Biochemist: This site on cysteine dioxygenase from a Desulfobacterales bacterium mixes an exposed strand edge, greasy loops and basic side chains. A binder has to satisfy backbone hydrogen bonds and cover hydrocarbon without stranding a charge.

The target is: MIIRKPRTYMGHPNQEHIRIFLRELFSIPDPEKIAQKTVSFLSDHPVPLSDFPPFAPLYSRTILYRAENHYEAMAARWSKDAISVIHGHPMFAFYYLLEGELSVECFEKSGNKAVRTDTRIYKPGQYFSMLGIPDTFDNGIHRVSAKKESLSIHIYSDDAMKGQIFTI

The starting 78-residue minibinder is: MEVDIDSLDLNPAEKEFLEELREEAEELDLDLSAELGPGRIVYRLTAKDPEDGLTIDVEYPVPPGRKLASDFIKRESR

The predicted pose of the binder on its target:
Amino acid sequence: MIIRKPRTYMGHPNQEHIRIFLRELFSIPDPEKIAQKTVSFLSDHPVPLSDFPPFAPLYSRTILYRAENHYEAMAARWSKDAISVIHGHPMFAFYYLLEGELSVECFEKSGNKAVRTDTRIYKPGQYFSMLGIPDTFDNGIHRVSAKKESLSIHIYSDDAMKGQIFTI
Amino acid sequence: MEVDIDSLDLNPAEKEFLEELREEAEELDLDLSAELGPGRIVYRLTAKDPEDGLTIDVEYPVPPGRKLASDFIKRESR
């Protein structure tokens, strides 16, 4: 049997601990407990920003685990001043800031447009979670921008790329 | 919608970014693909090793209404 060497660059994963945690977490997902368990785990097992590729001026998302039931987790590395589109999410969304600082504009849907309702600043250790409407992708509409280089961990109940895109 | 990267009609800054991303993908020995969505290009780097699950998405925002590709022609709806 030929044993292939694992990929070792960009924090391609020496992250066995977090993958084992995520596999167990998503085997019987409980949205009310996911945030609490993940916050506790990340407090004890932080991952460094250097494990993930920097793609300035943008941000990247490295998939940490994706379950057959469509729950997925990823690490987002943000260059300073990177900004996302205004987008919604599947039913469950969670994000936790490990390093840096994120500015999050929150929106409510108004027809095909999004109306800003709040702006929040996240610092390391802070997190957001929400449980929205099943089988929709316009939950928790926001636009994220990095005030400095940042690393956040995200969990979604479905493919984040299905999130509805909005304009002002 | 997945698209042929070589068919993208990119401006100079977008081309420069893609070239840097191609160099990074080559250095990391990753496959590079692209998907278009409203207001963005999503570049995806994936491991060549089928036992490796590494996937990295990089979103590049583009102005609304910008025509980036013509490789896909939808049939006119009735």

Structural biologist: Every structure and outcome here is computed, with no measured affinity behind it. The binder's third strand pairs with the target's strand at Arg61 and Ile63, while its first helix covers target Phe55, Pro57 and Leu58.

Biochemist: Does Val42Trp/Pro50Trp/Glu51Trp make this binder stickier?

Structural biologist: No, it is predicted to be less sticky. In the parent, Val42 on the second strand touches target Met161, while loop residues 50 and 51 make no lasting contact. The mutant has no reliable docked arrangement, so crowding by tryptophan is only a guess.

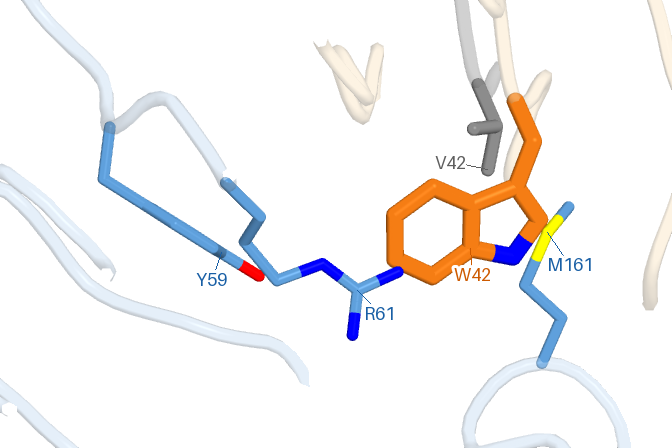
Val42Trp near target Tyr59, Arg61 and Met161, with the old side chain gray, the new one orange and target residues blue. In every panel, a dashed line is a polar contact in that particular model; the text follows the consensus of the predictions, so the two can differ.

Biochemist: What would you anticipate from Lys48Gln?

Structural biologist: Essentially no predicted change. Neither side chain engages the target from this loop, though binder Ile56 loses contact with target Thr62. The parent stays.

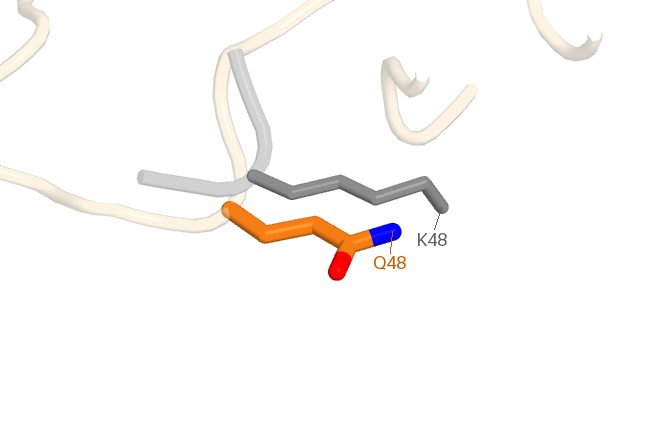
Lys48Gln, with no target residue near enough to draw.

Biochemist: Is binding preserved, improved or reduced following Glu24Phe?

Structural biologist: Greatly improved, in the prediction. The first helix's glutamate lies against target Phe55; phenylalanine keeps that contact and adds target Ile3 and Pro53. A ring probably suits this nonpolar patch better than a carboxylate, which is costly to strip of water. This becomes the parent.

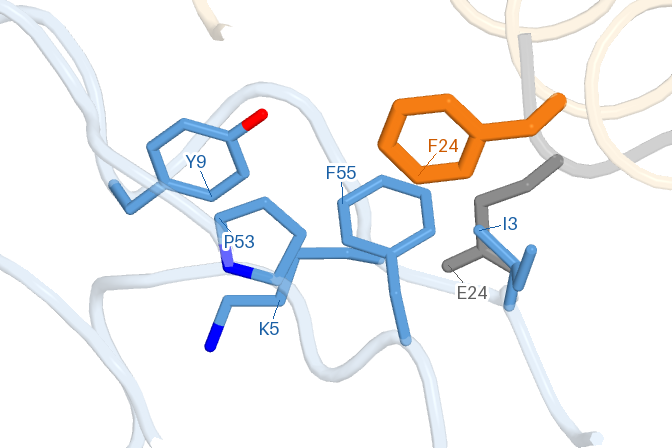
Glu24Phe among target Ile3, Lys5, Tyr9, Pro53 and Phe55.

Biochemist: Is binding gained or reduced with Leu45Tyr?

Structural biologist: Sharply reduced, as modelled. On the second strand, leucine only grazes target Phe55. Tyrosine presses against it, but the binder shifts, suggesting that the larger ring does not fit the original arrangement.

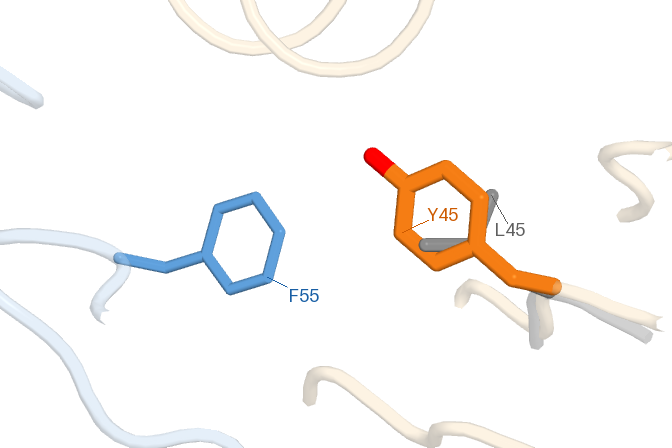
Leu45Tyr beside target Phe55.

Biochemist: Would Arg40Lys/Arg44Lys/Glu59Val tighten or loosen the grip?

Structural biologist: Loosen it considerably, by prediction. On the second strand, Arg40 rests on target Val85 and Ile165, whereas lysine merely brushes Met161 and Ile165. On the third, valine still touches target Tyr59 but loses glutamate's hydrogen bond to it. The binder moves, and relieving Arg44's closeness to the like-charged target Arg66 apparently cannot compensate.

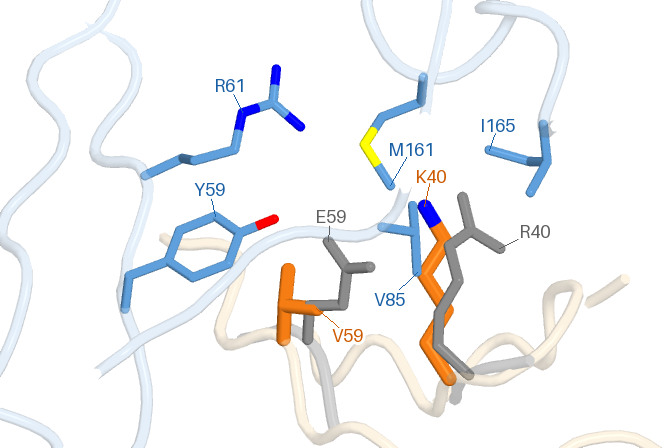
Glu59Val and Arg40Lys near target Tyr59, Arg61, Val85, Met161 and Ile165.

Biochemist: Does Phe17Ile/Glu20Arg/Leu28Tyr make it stickier?

Structural biologist: Yes, it is computed to be stickier, and becomes the parent. All three lie in the first helix. Isoleucine keeps the contact with target Leu58. Arginine, a donor where glutamate makes no steady contact, hydrogen-bonds to the backbone of target Ala56. Position 28 trades target Pro6 for Tyr9, ring against ring. Elsewhere, binder Leu45 settles onto target Phe55 and binder Glu59 bonds to the backbone of target Val85. The credit belongs to the set.

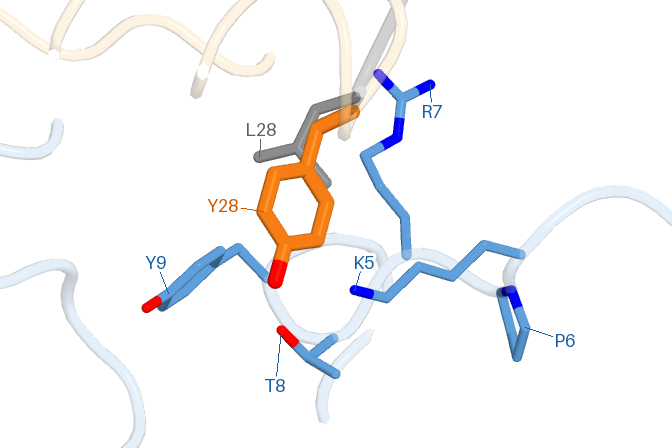
Leu28Tyr beside the target stretch from Lys5 to Tyr9.

Biochemist: What would you expect of Ile17Arg/Tyr28Leu/Pro63Glu?

Structural biologist: A steep predicted decline. Arg17 gives up target Leu58 and only skims Pro57, while Leu28 leaves target Tyr9 and scarcely reaches Arg7. Binder loop position 63 makes no steady contact either way. Arg20's hydrogen bond also goes, so the helix probably sits less snugly.

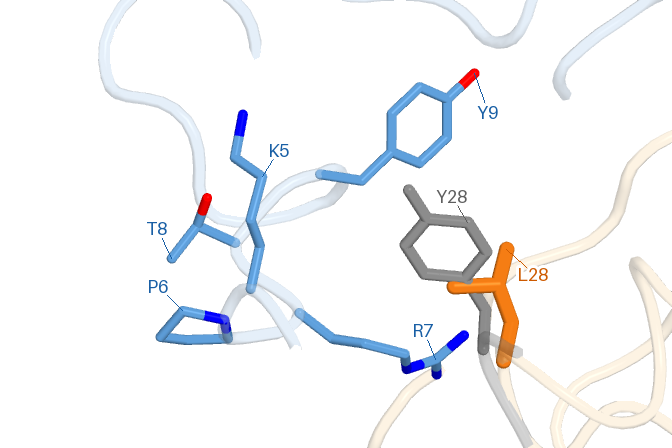
Tyr28Leu beside target Lys5, Pro6, Arg7, Thr8 and Tyr9.

Biochemist: Is binding preserved, improved or reduced after Arg20Tyr/Leu54Ala/Glu59Leu?

Structural biologist: Much reduced, in the model, with no dependable placement. The substitutions remove the arginine bonded to target Ala56, a loop leucine lightly touching target Arg7, Tyr9 and Thr62, and the glutamate bonded to target Tyr59 and Val85. Their effects cannot be separated.

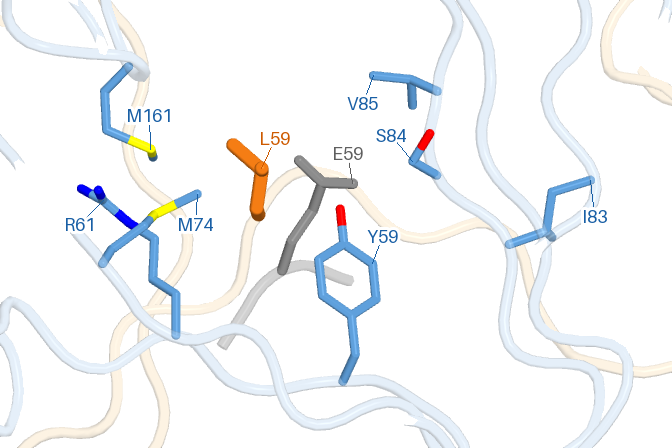
Glu59Leu amid target residues including Tyr59, Arg61, Val85 and Met161.

Biochemist: Is binding gained or reduced with Val58Ser/Glu59Gln?

Structural biologist: Heavily reduced, by prediction, and again the docking is uncertain. In the parent's third strand, Val58 nestles against target Phe55, Leu58 and Ser60. Small, polar serine plausibly covers that surface poorly, but the neighboring glutamine may contribute too.

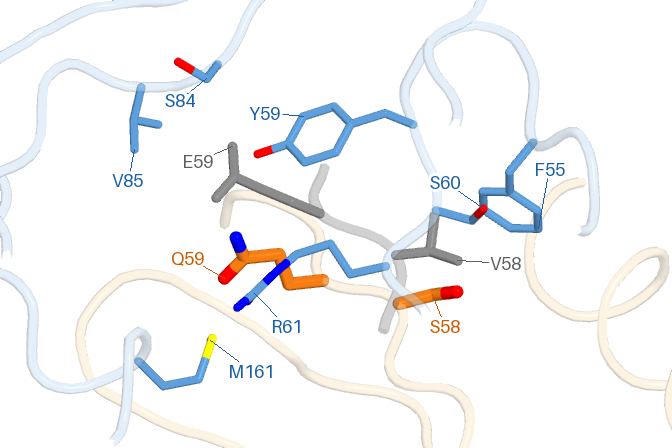
Val58Ser and Glu59Gln near target Phe55, Tyr59, Ser60, Arg61 and Val85.

Biochemist: Would Ile17Leu/Glu27Asp/Glu59Ser tighten or loosen the grip?

Structural biologist: It is expected to loosen it greatly. Residue 17 moves from target Leu58 to Phe55, and the shorter acid at helix position 27 loses target Lys5. Ser59 makes only glancing contacts, without glutamate's hydrogen bonds. These conservative-looking and shortening changes may together cost too much reach.

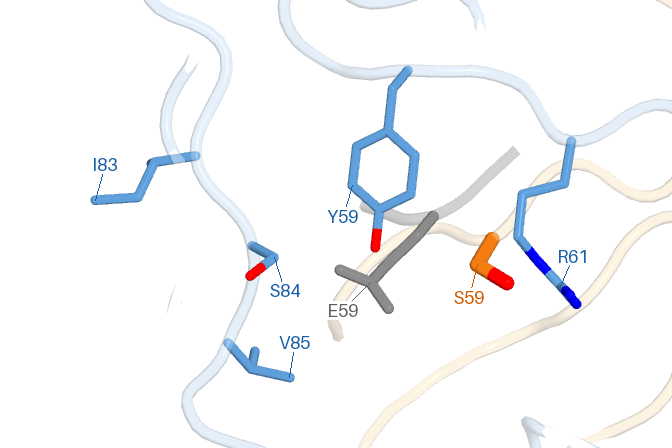
Glu59Ser near target Tyr59, Arg61, Ile83, Ser84 and Val85.

Biochemist: Does Glu27Arg make it stickier?

Structural biologist: No, about equally sticky in the prediction, so the parent stays. Arginine loses glutamate's contact with target Lys5, which suggests that this contact contributes little.

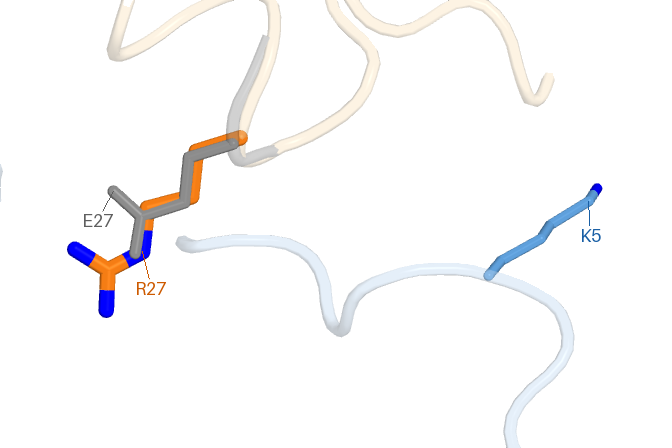
Glu27Arg beside target Lys5.

Biochemist: What would you anticipate from Gly53Asp/Thr55Glu?

Structural biologist: A predicted improvement, and this becomes the parent. The loop glycine has no steady partner, but aspartate forms a salt bridge with target Arg19. On the third strand, glutamate keeps threonine's backbone pairing and packing with target Ile63 and adds a salt bridge to Arg66. Binder Asp57 also gains target Met161. Charge matching is the likely reason, though neither acid is tested alone.

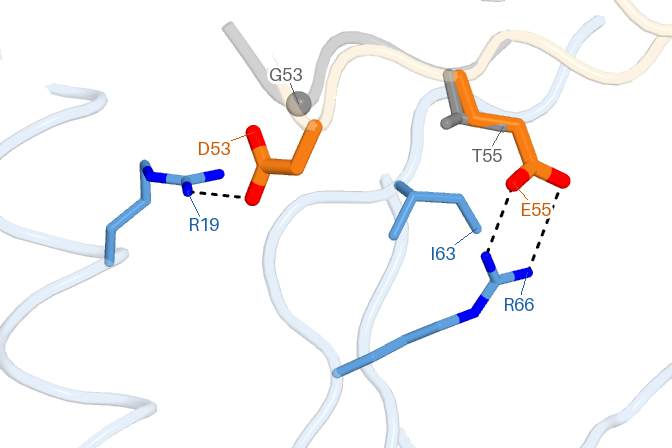
Gly53Asp and Thr55Glu with target Arg19, Ile63 and Arg66.

Biochemist: Is binding preserved, improved or reduced following Glu27Tyr/Arg40Ala/Asp53Ile?

Structural biologist: Reduced, as computed. Tyr27 loses target Lys5, Ala40 leaves target Ile165 and hardly reaches Val85, and Ile53 cannot pair with target Arg19. Binder Asp52's salt bridge to target Arg7 also disappears. Since arginine is tolerated at 27, I suspect the other changes more.

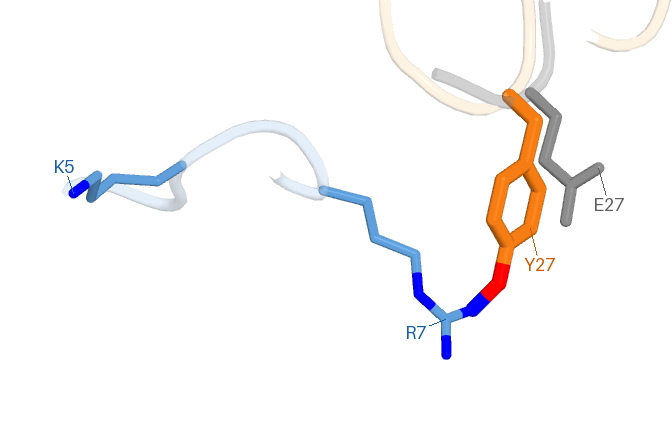
Glu27Tyr near target Lys5 and Arg7.

Biochemist: Is binding gained or reduced with Pro61Asp?

Structural biologist: Reduced, the prediction says. This third-strand proline lies against target Ile83, Ser84 and Val85; aspartate retains only Val85. Binder Pro38, Arg40 and Leu54 lose contacts too. A compact, nonpolar ring probably fits here better than a charge.

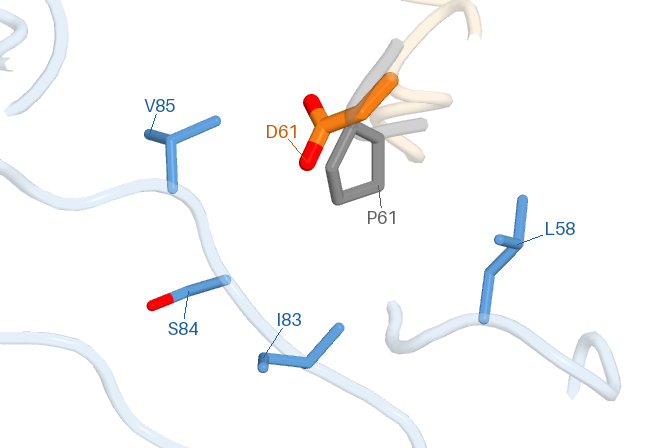
Pro61Asp near target Leu58, Ile83, Ser84 and Val85.

Biochemist: Would Glu59Met tighten or loosen the grip?

Structural biologist: Neither, likely, going by the model. Methionine gives up glutamate's bond to target Val85, but pairs backbone to backbone with target Tyr59 and lies along Tyr59, Arg61 and Met161. That may offset the packing lost elsewhere. The acid thus seems dispensable, and the parent stays.

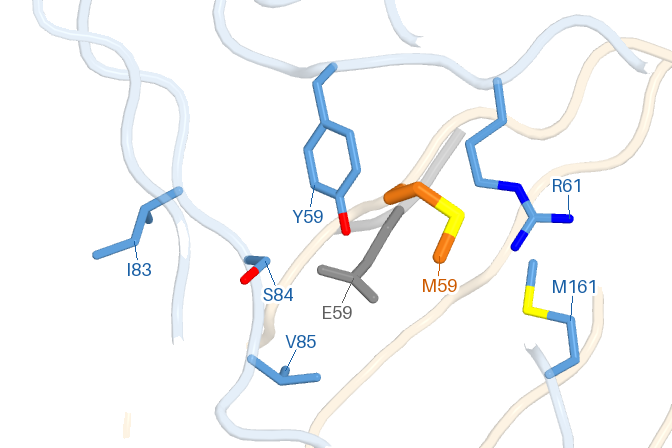
Glu59Met among target Tyr59, Arg61, Ile83, Ser84, Val85 and Met161.

Biochemist: Which design comes out best overall?

Structural biologist: The one carrying Phe17Ile/Glu20Arg/Glu24Phe/Leu28Tyr/Gly53Asp/Thr55Glu, predicted to bind far better than the start, with a confidently modelled interface.

Its sequence is: MEVDIDSLDLNPAEKEILERLREFAEEYDLDLSAELGPGRIVYRLTAKDPEDDLEIDVEYPVPPGRKLASDFIKRESR

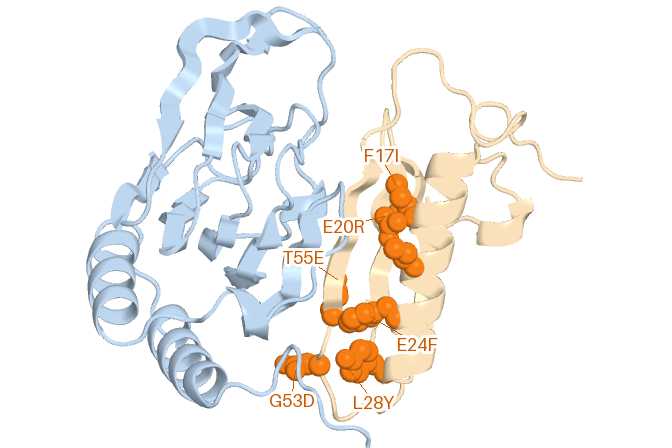
The final complex, target pale blue and binder pale orange, with side chains that differ from the start as orange spheres.

Biochemist: So what does this target want from a binder?

Structural biologist: The predictions favor a strand paired with target Arg61 and Ile63, alongside nonpolar cover for target Phe55 and Leu58. The clearest evidence is for phenylalanine at binder position 24, supported by Ile17, Leu21 and Val58. As groups, they favor Ile17 with a donor at 20 and an aromatic at 28, and acids at 53 and 55 facing target Arg19 and Arg66. Binder position 59 accepts glutamate or methionine, both long and unbranched near the backbone; other residues there fare badly, but only alongside further substitutions. Binder positions 27 and 48 show some tolerance. The predictions argue against tyrosine at 45, aspartate in place of Pro61, and combinations that trim Arg40 or make the binder's nonpolar contacts at 17 and 58 polar.